# Fitting an antibody to a lettuce F-box domain-containing protein

The binder covers a surface of loops and a helical stretch on the COI1 F-box domain-containing protein of Lactuca sativa, where aromatic and aliphatic side chains lie among charged ones. All structures and outcomes here are computed rather than measured, so they may be mistaken.

Target sequence: MNGRSLETLDIQFCRLSDDMVLKHLKPLLNLRVLDISYCRKFTAKSLVAFGNQCTSLIHLKRNNYPTKEFPAMDDSEAKAIADTMPKLQHLKLWFGRFGDSGLCEILSKCKYLKHLDIRACWNVKLEGNLKKMCQKLVCFRIHDCKFIESDLYDMIFPNGLGYKDPFTQLEARSNQF

Starting antibody Fv: VH: QVQLVQSGAEVKKPGSSVKVSCKASGGTLSNLVISWVRQAPGQGLEWMGWILSLFELTNYAQKFQGRVIITADESSNTAYMELNSLKSEDTAVYYCAKIMSSVRGGYIYLYGSVLDIWGQGTMVTVSS VL: DIVLTQTPLSLPVSLGDQASISCRSSQSVVYSDGNTYLHWYLQKPGQSPKLLIYKVSERASGVPDRFSGSGSGTDFTLKISRVEAEDLGVYFCSQKGRGMRTTFGAGTKLELK

Predicted starting complex, target first:
Amino acid sequence: MNGRSLETLDIQFCRLSDDMVLKHLKPLLNLRVLDISYCRKFTAKSLVAFGNQCTSLIHLKRNNYPTKEFPAMDDSEAKAIADTMPKLQHLKLWFGRFGDSGLCEILSKCKYLKHLDIRACWNVKLEGNLKKMCQKLVCFRIHDCKFIESDLYDMIFPNGLGYKDPFTQLEARSNQF
Amino acid sequence: QVQLVQSGAEVKKPGSSVKVSCKASGGTLSNLVISWVRQAPGQGLEWMGWILSLFELTNYAQKFQGRVIITADESSNTAYMELNSLKSEDTAVYYCAKIMSSVRGGYIYLYGSVLDIWGQGTMVTVSS
Amino acid sequence: DIVLTQTPLSLPVSLGDQASISCRSSQSVVYSDGNTYLHWYLQKPGQSPKLLIYKVSERASGVPDRFSGSGSGTDFTLKISRVEAEDLGVYFCSQKGRGMRTTFGAGTKLELK
């Protein structure tokens, strides 16, 4: 029997906590594409876990929820990505909470990065050498103006939150291999 | 001030498609939410959908889901509405309009589906 | 979906009359932010619609003060204190739905007797 290793995992909007990820995540050595966008209970701990278990990642999508107020700066997820996912070529981080320091870590440690999308990362100012570093990318997207995030929430989630059970998706793909 | 200028009238056969353009001036398209509204002859206004191109987001009215595609080209500052599988009932004037917004302290505030600036309209006639 | 019902569908007037147009929603249009997203447009013959009133009672820029909007809950009214020839046309109410969707009333034609 010839099974196939999982190469793509989409678990957007899951309700799992960091603790559940740490307990149940098995090595996914052939995983190349991961989408963990809008997983409200994930923190940098989950990103570290995915980075350590999914050593072949080349595409990450980790869009955060929009909030009602200007988000406080938090570089912890950017640091987790930079420390554990050095092979990334494509990175999408809408509503990321990191600032220039976190971005600098990603750009310095993710040396194969070609496509970076940081729209709505309102804490990024692109000061110093960061603008030059981003200009070297094949594709770099950032916002021109800032939208109030509470206005955006209804547009992004018109029917409220959709929930996916990540273990159902993983189980279904494992059965295919 | 933002202005919206639409492409010219079109005559189409049933079963074909139409793609109407809406060029923005006086503002950057990625900072706007563009809605599409149609009006059949002698009839009322019918909302079709909107696009927020900055976040690549669209929303379509249920009636048009599967037949309408709303897109944007940021390099030409132009939004598009494509309506497929045309029927004679699709004969209408098609409008683009922007959602009302203001800028304060570097932030864009949207005003809940208020359409403050409208294009001139594009007549699409579907006949055999 | 929220349905907006306008009455009357046709309103014959003489110039100088007061006019009153009703819009009723099938559900409350008051949102969790406390705002009521009920708006009014005028479409003059041969023209695109133009914004008159937004959020029940706020006049758009350049709209004369003879236009006023009022209402709460599900019942809303547009009033014209003295109708002028330039006020003739079709009046539409609209509201915000979930996901910034838009619903229109069927329209009220303001026309001369």

HC and LC mark the binder's heavy and light chains, each numbered sequentially; residues without either prefix belong to the target. Initially, HC CDR-H2 reaches Arg119, Phe147 and Met155, HC CDR-H3 runs along Cys145 to Asp151, and LC CDR-L3 meets Asp154 and Met155. The starting design is the first lead.

## 1. HC Leu52Pro

What consequence does HC Leu52Pro have for binding? Predicted binding becomes far weaker. The CDR-H2 leucine rests against Phe147 and Met155, whereas the variant has no reliable placement on the target. Proline shortens the hydrophobic reach and constrains the backbone, and either could be responsible.

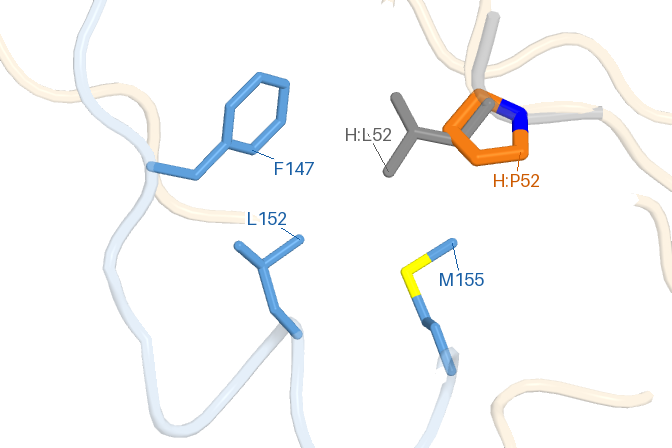
HC Leu52Pro is laid onto the earlier pose near Phe147, Leu152 and Met155, with the old side chain gray, the new one orange and target residues blue. Each close-up shows one of several predicted models, with close polar atoms joined by dashes; the text counts only contacts that most of the models share.

## 2. HC Ile108Ser

Does HC Ile108Ser compromise recognition of the target? No, predicted recognition is about the same, and the lead stands. Serine gives up isoleucine's contact with Cys145 but still touches Phe147 and keeps the backbone hydrogen bonds to Lys146 and Ile148. This CDR-H3 position seems to work mainly through its backbone, although new contacts elsewhere, including HC Ser30 with Asp144, may compensate.

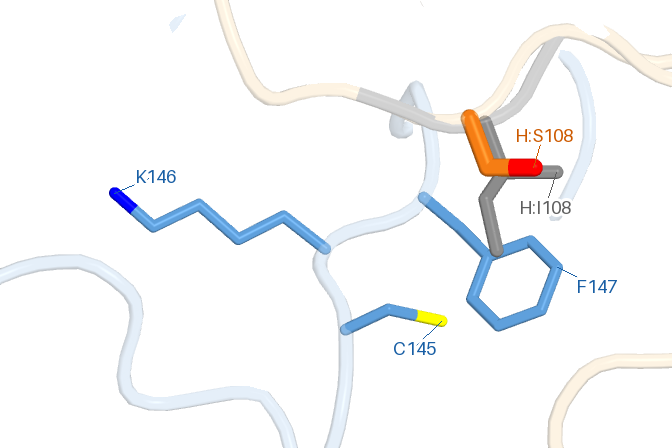
HC Ile108Ser is shown with Cys145, Lys146 and Phe147.

## 3. HC Gly106Glu

Is HC Gly106Glu an improvement over the current lead? No, its predicted binding is on par, so it is not kept. The CDR-H3 glycine only grazes Lys146, while glutamate adds a salt bridge and a backbone hydrogen bond to it. Meanwhile, LC Lys96 loses its salt bridge to Asp154 and nearby hydrogen bonds rearrange, so one charge pair may simply replace another.

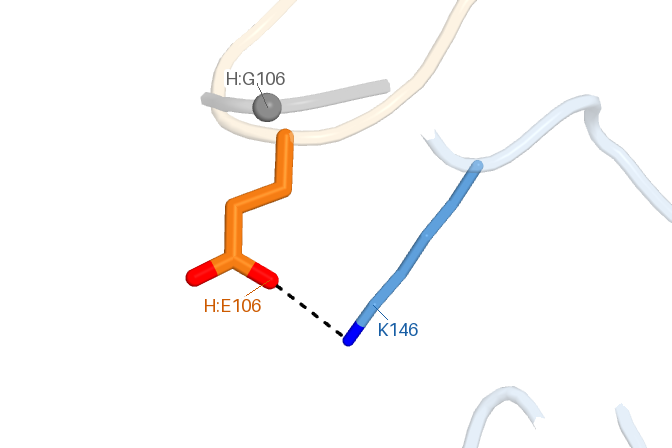
HC Gly106Glu is shown beside Lys146, with the old binder laid onto the new pose.

## 4. HC Leu52Ile and HC Gly106Leu

Does binding rise after HC Leu52Ile with HC Gly106Leu? No, it is predicted to fall sharply, and the complex cannot be modelled with confidence. Isoleucine branches closer to the backbone than leucine and may fit poorly against Phe147 and Met155, while the new leucine brings nonpolar bulk near Lys146. Both variants at HC position 52 fare badly, but this one cannot separate its two substitutions.

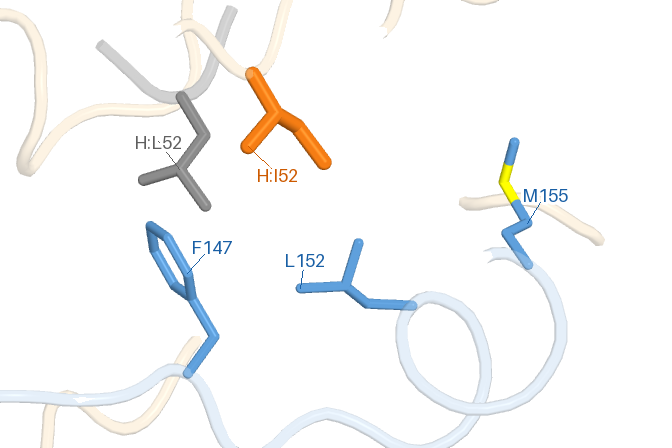
HC Leu52Ile is shown with Phe147, Leu152 and Met155.

## 5. HC Tyr111Pro

What does HC Tyr111Pro do to binding? Predicted binding becomes stronger, and this variant becomes the current lead. Neither residue makes steady contact with the target. Elsewhere, HC Glu56 takes over the Arg141 salt bridge from HC Glu74, LC Met100 reaches Asp151, and CDR-H2 sheds some packing. These shifts do not clearly explain the gain; proline may hold CDR-H3 in a favorable shape.

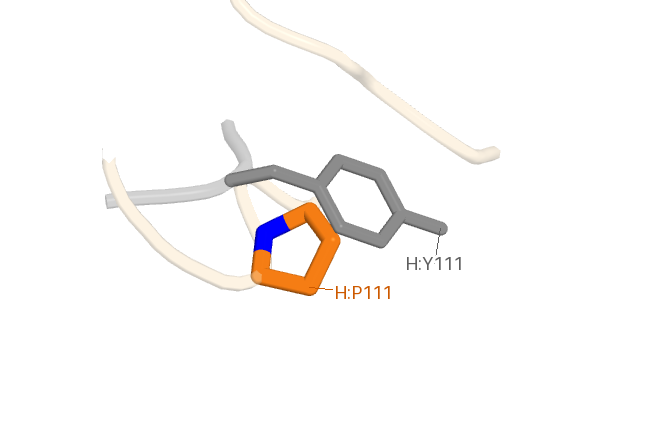
HC Tyr111Pro is shown, with no target residue close enough to be drawn.

## 6. HC Leu110Asn

Does HC Leu110Asn compromise recognition? Yes, predicted recognition suffers greatly. The CDR-H3 leucine lies against Phe147 and Asp151, and asparagine retains only the backbone hydrogen bond to Asp151. Contacts with His143, Arg141 and Trp122 also disappear, and new LC hydrogen bonds do not make up for the losses. A polar amide appears to be a poor replacement for nonpolar packing here.

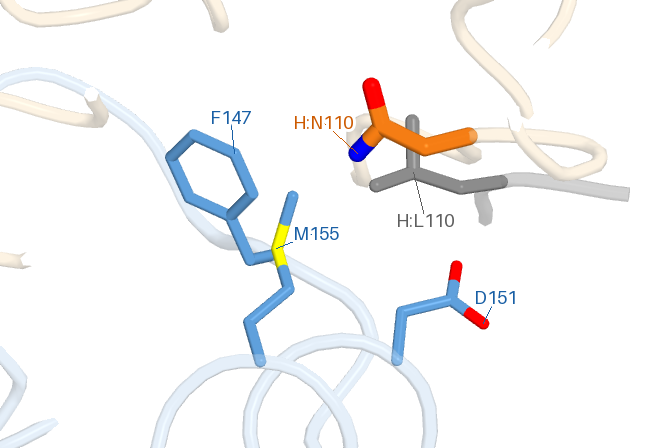
HC Leu110Asn is shown with Phe147, Asp151 and Met155.

## 7. HC Trp50Leu and HC Leu110Ser

Is HC Trp50Leu with HC Leu110Ser an improvement? No, the prediction is a large step backward, with no dependable binding geometry. The CDR-H2 tryptophan offers Met155 a broad ring, which leucine cannot match, and serine removes the nonpolar side chain beside Phe147. The asparagine result makes serine a suspect, but either substitution could contribute.

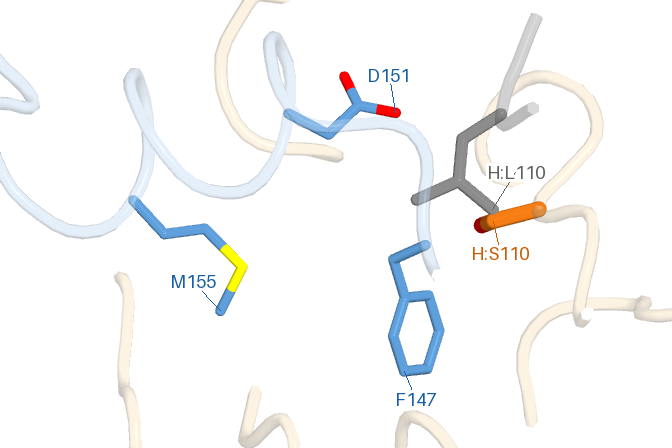
HC Leu110Ser is shown with Phe147, Asp151 and Met155.

## 8. HC Leu110Tyr and LC Met100Lys

Does binding rise after HC Leu110Tyr with LC Met100Lys? No, predicted binding drops steeply, and the binder's position becomes uncertain. Both original side chains touch Asp151, with the leucine also meeting Phe147 and the CDR-L3 methionine meeting Met155. Tyrosine may be too bulky, or lysine's charge may be unwelcome beside Met155 despite the nearby aspartates; the pair leaves this open.

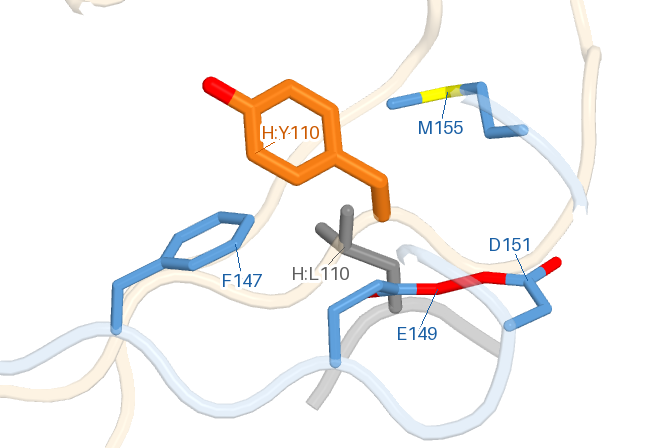
HC Leu110Tyr is shown with Phe147, Glu149, Asp151 and Met155.

## 9. LC Met100Phe

What consequence does LC Met100Phe have for binding? Essentially none is predicted, and the lead keeps methionine. Phenylalanine preserves the contacts with Asp151 and Met155 and adds packing against Asp154, while HC Leu52 loses touch with Met155. The site evidently has room for a ring, perhaps at a neighbor's expense.

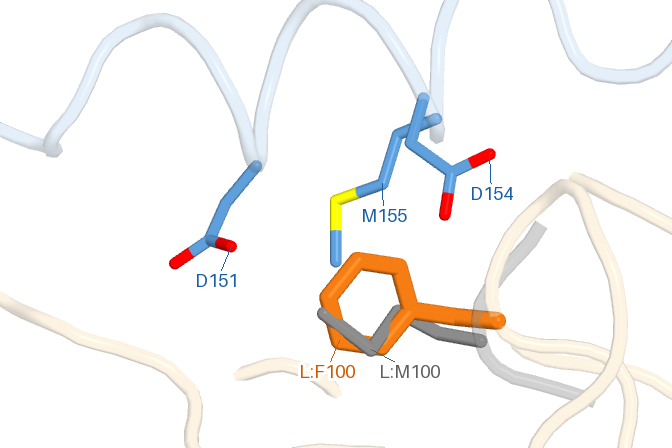
LC Met100Phe is shown with Asp151, Asp154 and Met155.

## 10. HC Ser30Ile and HC Leu54Tyr

Does HC Ser30Ile with HC Leu54Tyr compromise recognition? Yes, severely in the prediction, which yields no trustworthy complex. In the lead, the CDR-H1 serine brushes Asp144, and the CDR-H2 leucine nestles against His143 and Phe147 while its backbone hydrogen-bonds to Arg119. Isoleucine offers the acid no polar partner and tyrosine may crowd the leucine's site, but neither is tested alone.

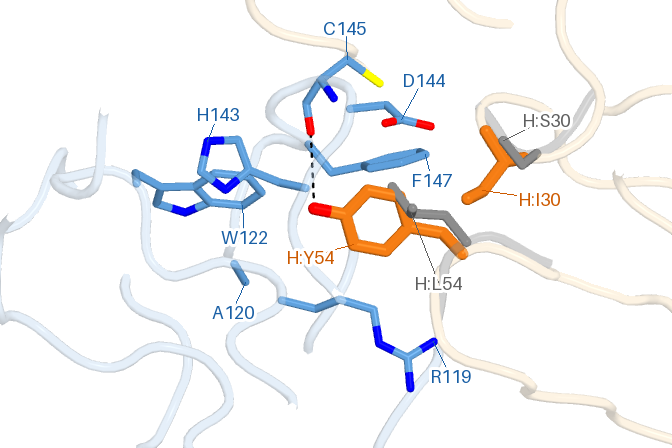
HC Leu54Tyr and HC Ser30Ile are shown with Arg119, Ala120, Trp122, His143, Asp144, Cys145 and Phe147.

## 11. HC Gly105Ala and HC Tyr107Ala

Is HC Gly105Ala with HC Tyr107Ala an improvement? No, it is a step backward for predicted binding. The CDR-H3 tyrosine spans Phe70, Trp122, Lys146, Phe147 and Ile148, whereas alanine reaches only Lys146. The glycine's faint contact with Phe70 also goes. Losing the ring is the likelier cause, though replacing glycine could also restrict the loop.

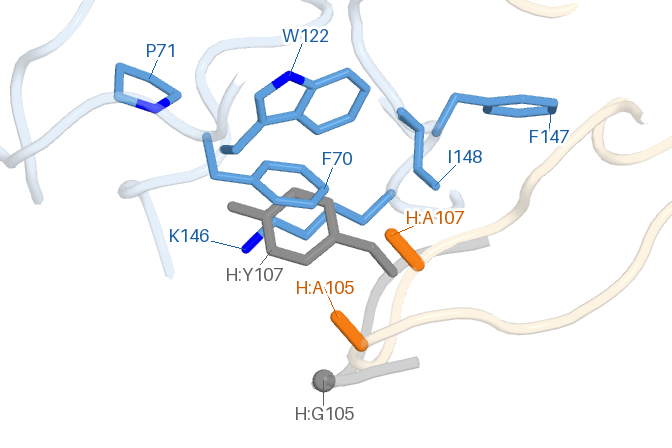
HC Tyr107Ala and HC Gly105Ala are shown with Phe70, Pro71, Trp122, Lys146, Phe147 and Ile148.

## 12. HC Ser30Arg

Does binding rise after HC Ser30Arg? Yes, it is predicted to rise, and arginine joins HC Pro111 in the current lead. Where serine hardly reaches Asp144, arginine forms a salt bridge with it and a hydrogen bond to the Ile142 backbone. Its length and positive charge plausibly explain the gain. Elsewhere, LC Arg98 bonds to the Asn159 backbone and HC Leu110 slips away from Phe147.

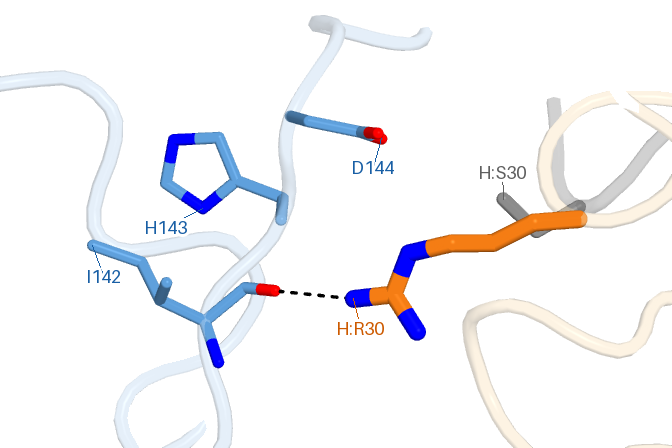
HC Ser30Arg is shown with Ile142, His143 and Asp144.

## 13. HC Leu54Val and LC Met100Phe

What follows for binding from HC Leu54Val with LC Met100Phe? Predicted binding becomes stronger, and both enter the current lead. Valine keeps leucine's contacts with Arg119, His143 and Phe147. Phenylalanine still meets Asp151 and Met155, trading a backbone hydrogen bond to Asp154 for packing against it. HC Arg30 now also lies against Asp144, while HC Leu52 and HC Leu57 leave Met155.

The smaller valine may let the loops settle better. Phenylalanine alone was neutral in an earlier lead, but valine is never tested alone, so the gain belongs to the pair.

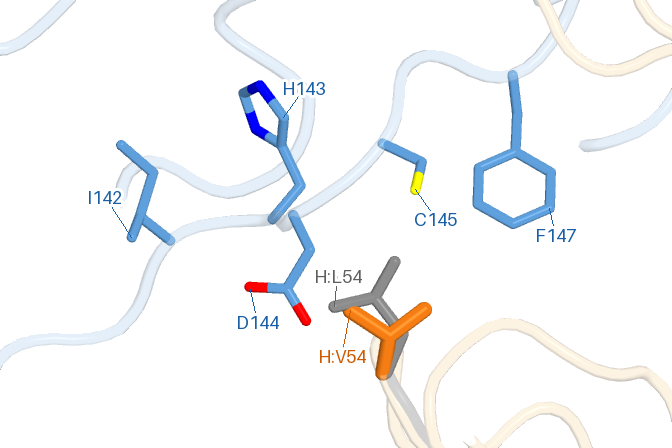
HC Leu54Val is shown with Ile142, His143, Asp144, Cys145 and Phe147.

## 14. LC Tyr31Gly

Does LC Tyr31Gly compromise recognition? No, predicted recognition is essentially unaffected, and the lead keeps tyrosine. Glycine removes a CDR-L1 hydrogen bond to Asp154, and HC Val54 loses contact with His143 and Phe147. The tyrosine's bond may be dispensable because LC Lys96 and LC Gly99 also engage Asp154.

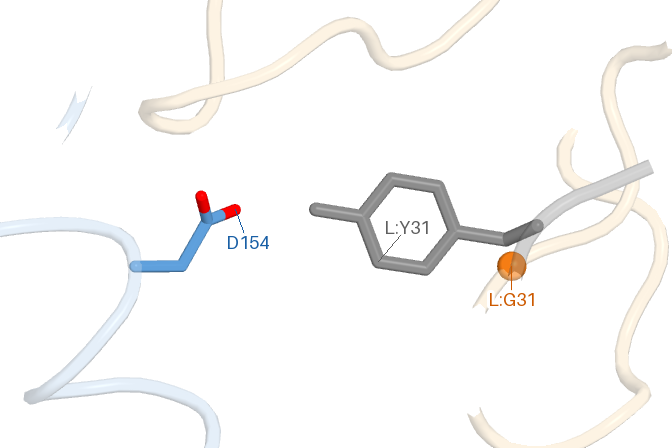
LC Tyr31Gly is shown with Asp154.

## What this target asks of a binder

The best design is variant 13, carrying HC Ser30Arg, HC Leu54Val, HC Tyr111Pro and LC Met100Phe. It is predicted to bind far better than the start, with a confidently modelled interface.

Final sequence: VH: QVQLVQSGAEVKKPGSSVKVSCKASGGTLRNLVISWVRQAPGQGLEWMGWILSVFELTNYAQKFQGRVIITADESSNTAYMELNSLKSEDTAVYYCAKIMSSVRGGYIYLPGSVLDIWGQGTMVTVSS VL: DIVLTQTPLSLPVSLGDQASISCRSSQSVVYSDGNTYLHWYLQKPGQSPKLLIYKVSERASGVPDRFSGSGSGTDFTLKISRVEAEDLGVYFCSQKGRGFRTTFGAGTKLELK

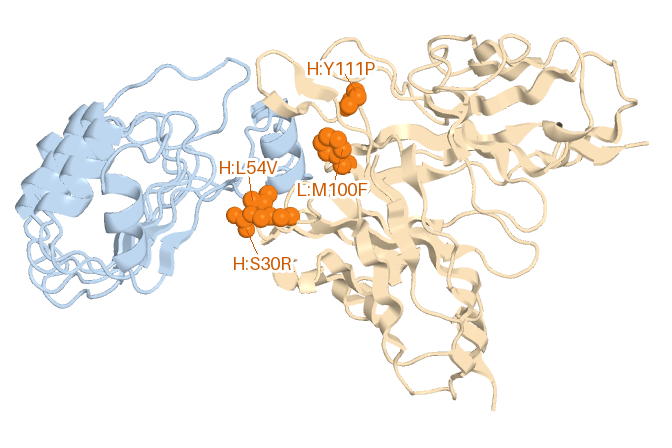
The whole final complex shows the target in pale blue and the binder in pale orange, with side chains that differ from the start as orange spheres.

The predictions favor nonpolar coverage of Phe147 and Met155, with leucines at HC positions 52 and 110, compact HC Val54, and aromatic HC Trp50, HC Phe55, HC Tyr107 and LC Phe100. Around them, HC Arg30 pairs with Asp144, HC Glu56 with Arg119 and Arg141, and LC Lys96 with Asp154. Of these, HC Phe55, HC Glu56 and LC Lys96 are supported only by modelled contacts. Proline is favored at HC position 111, away from the target, while HC positions 106 and 108 and LC position 31 show some tolerance.

The predictions argue most directly against proline at HC position 52 and asparagine at HC position 110. Paired substitutions also counsel caution about removing the rings of HC Trp50 and HC Tyr107, enlarging HC position 54, or placing a charge at LC position 100.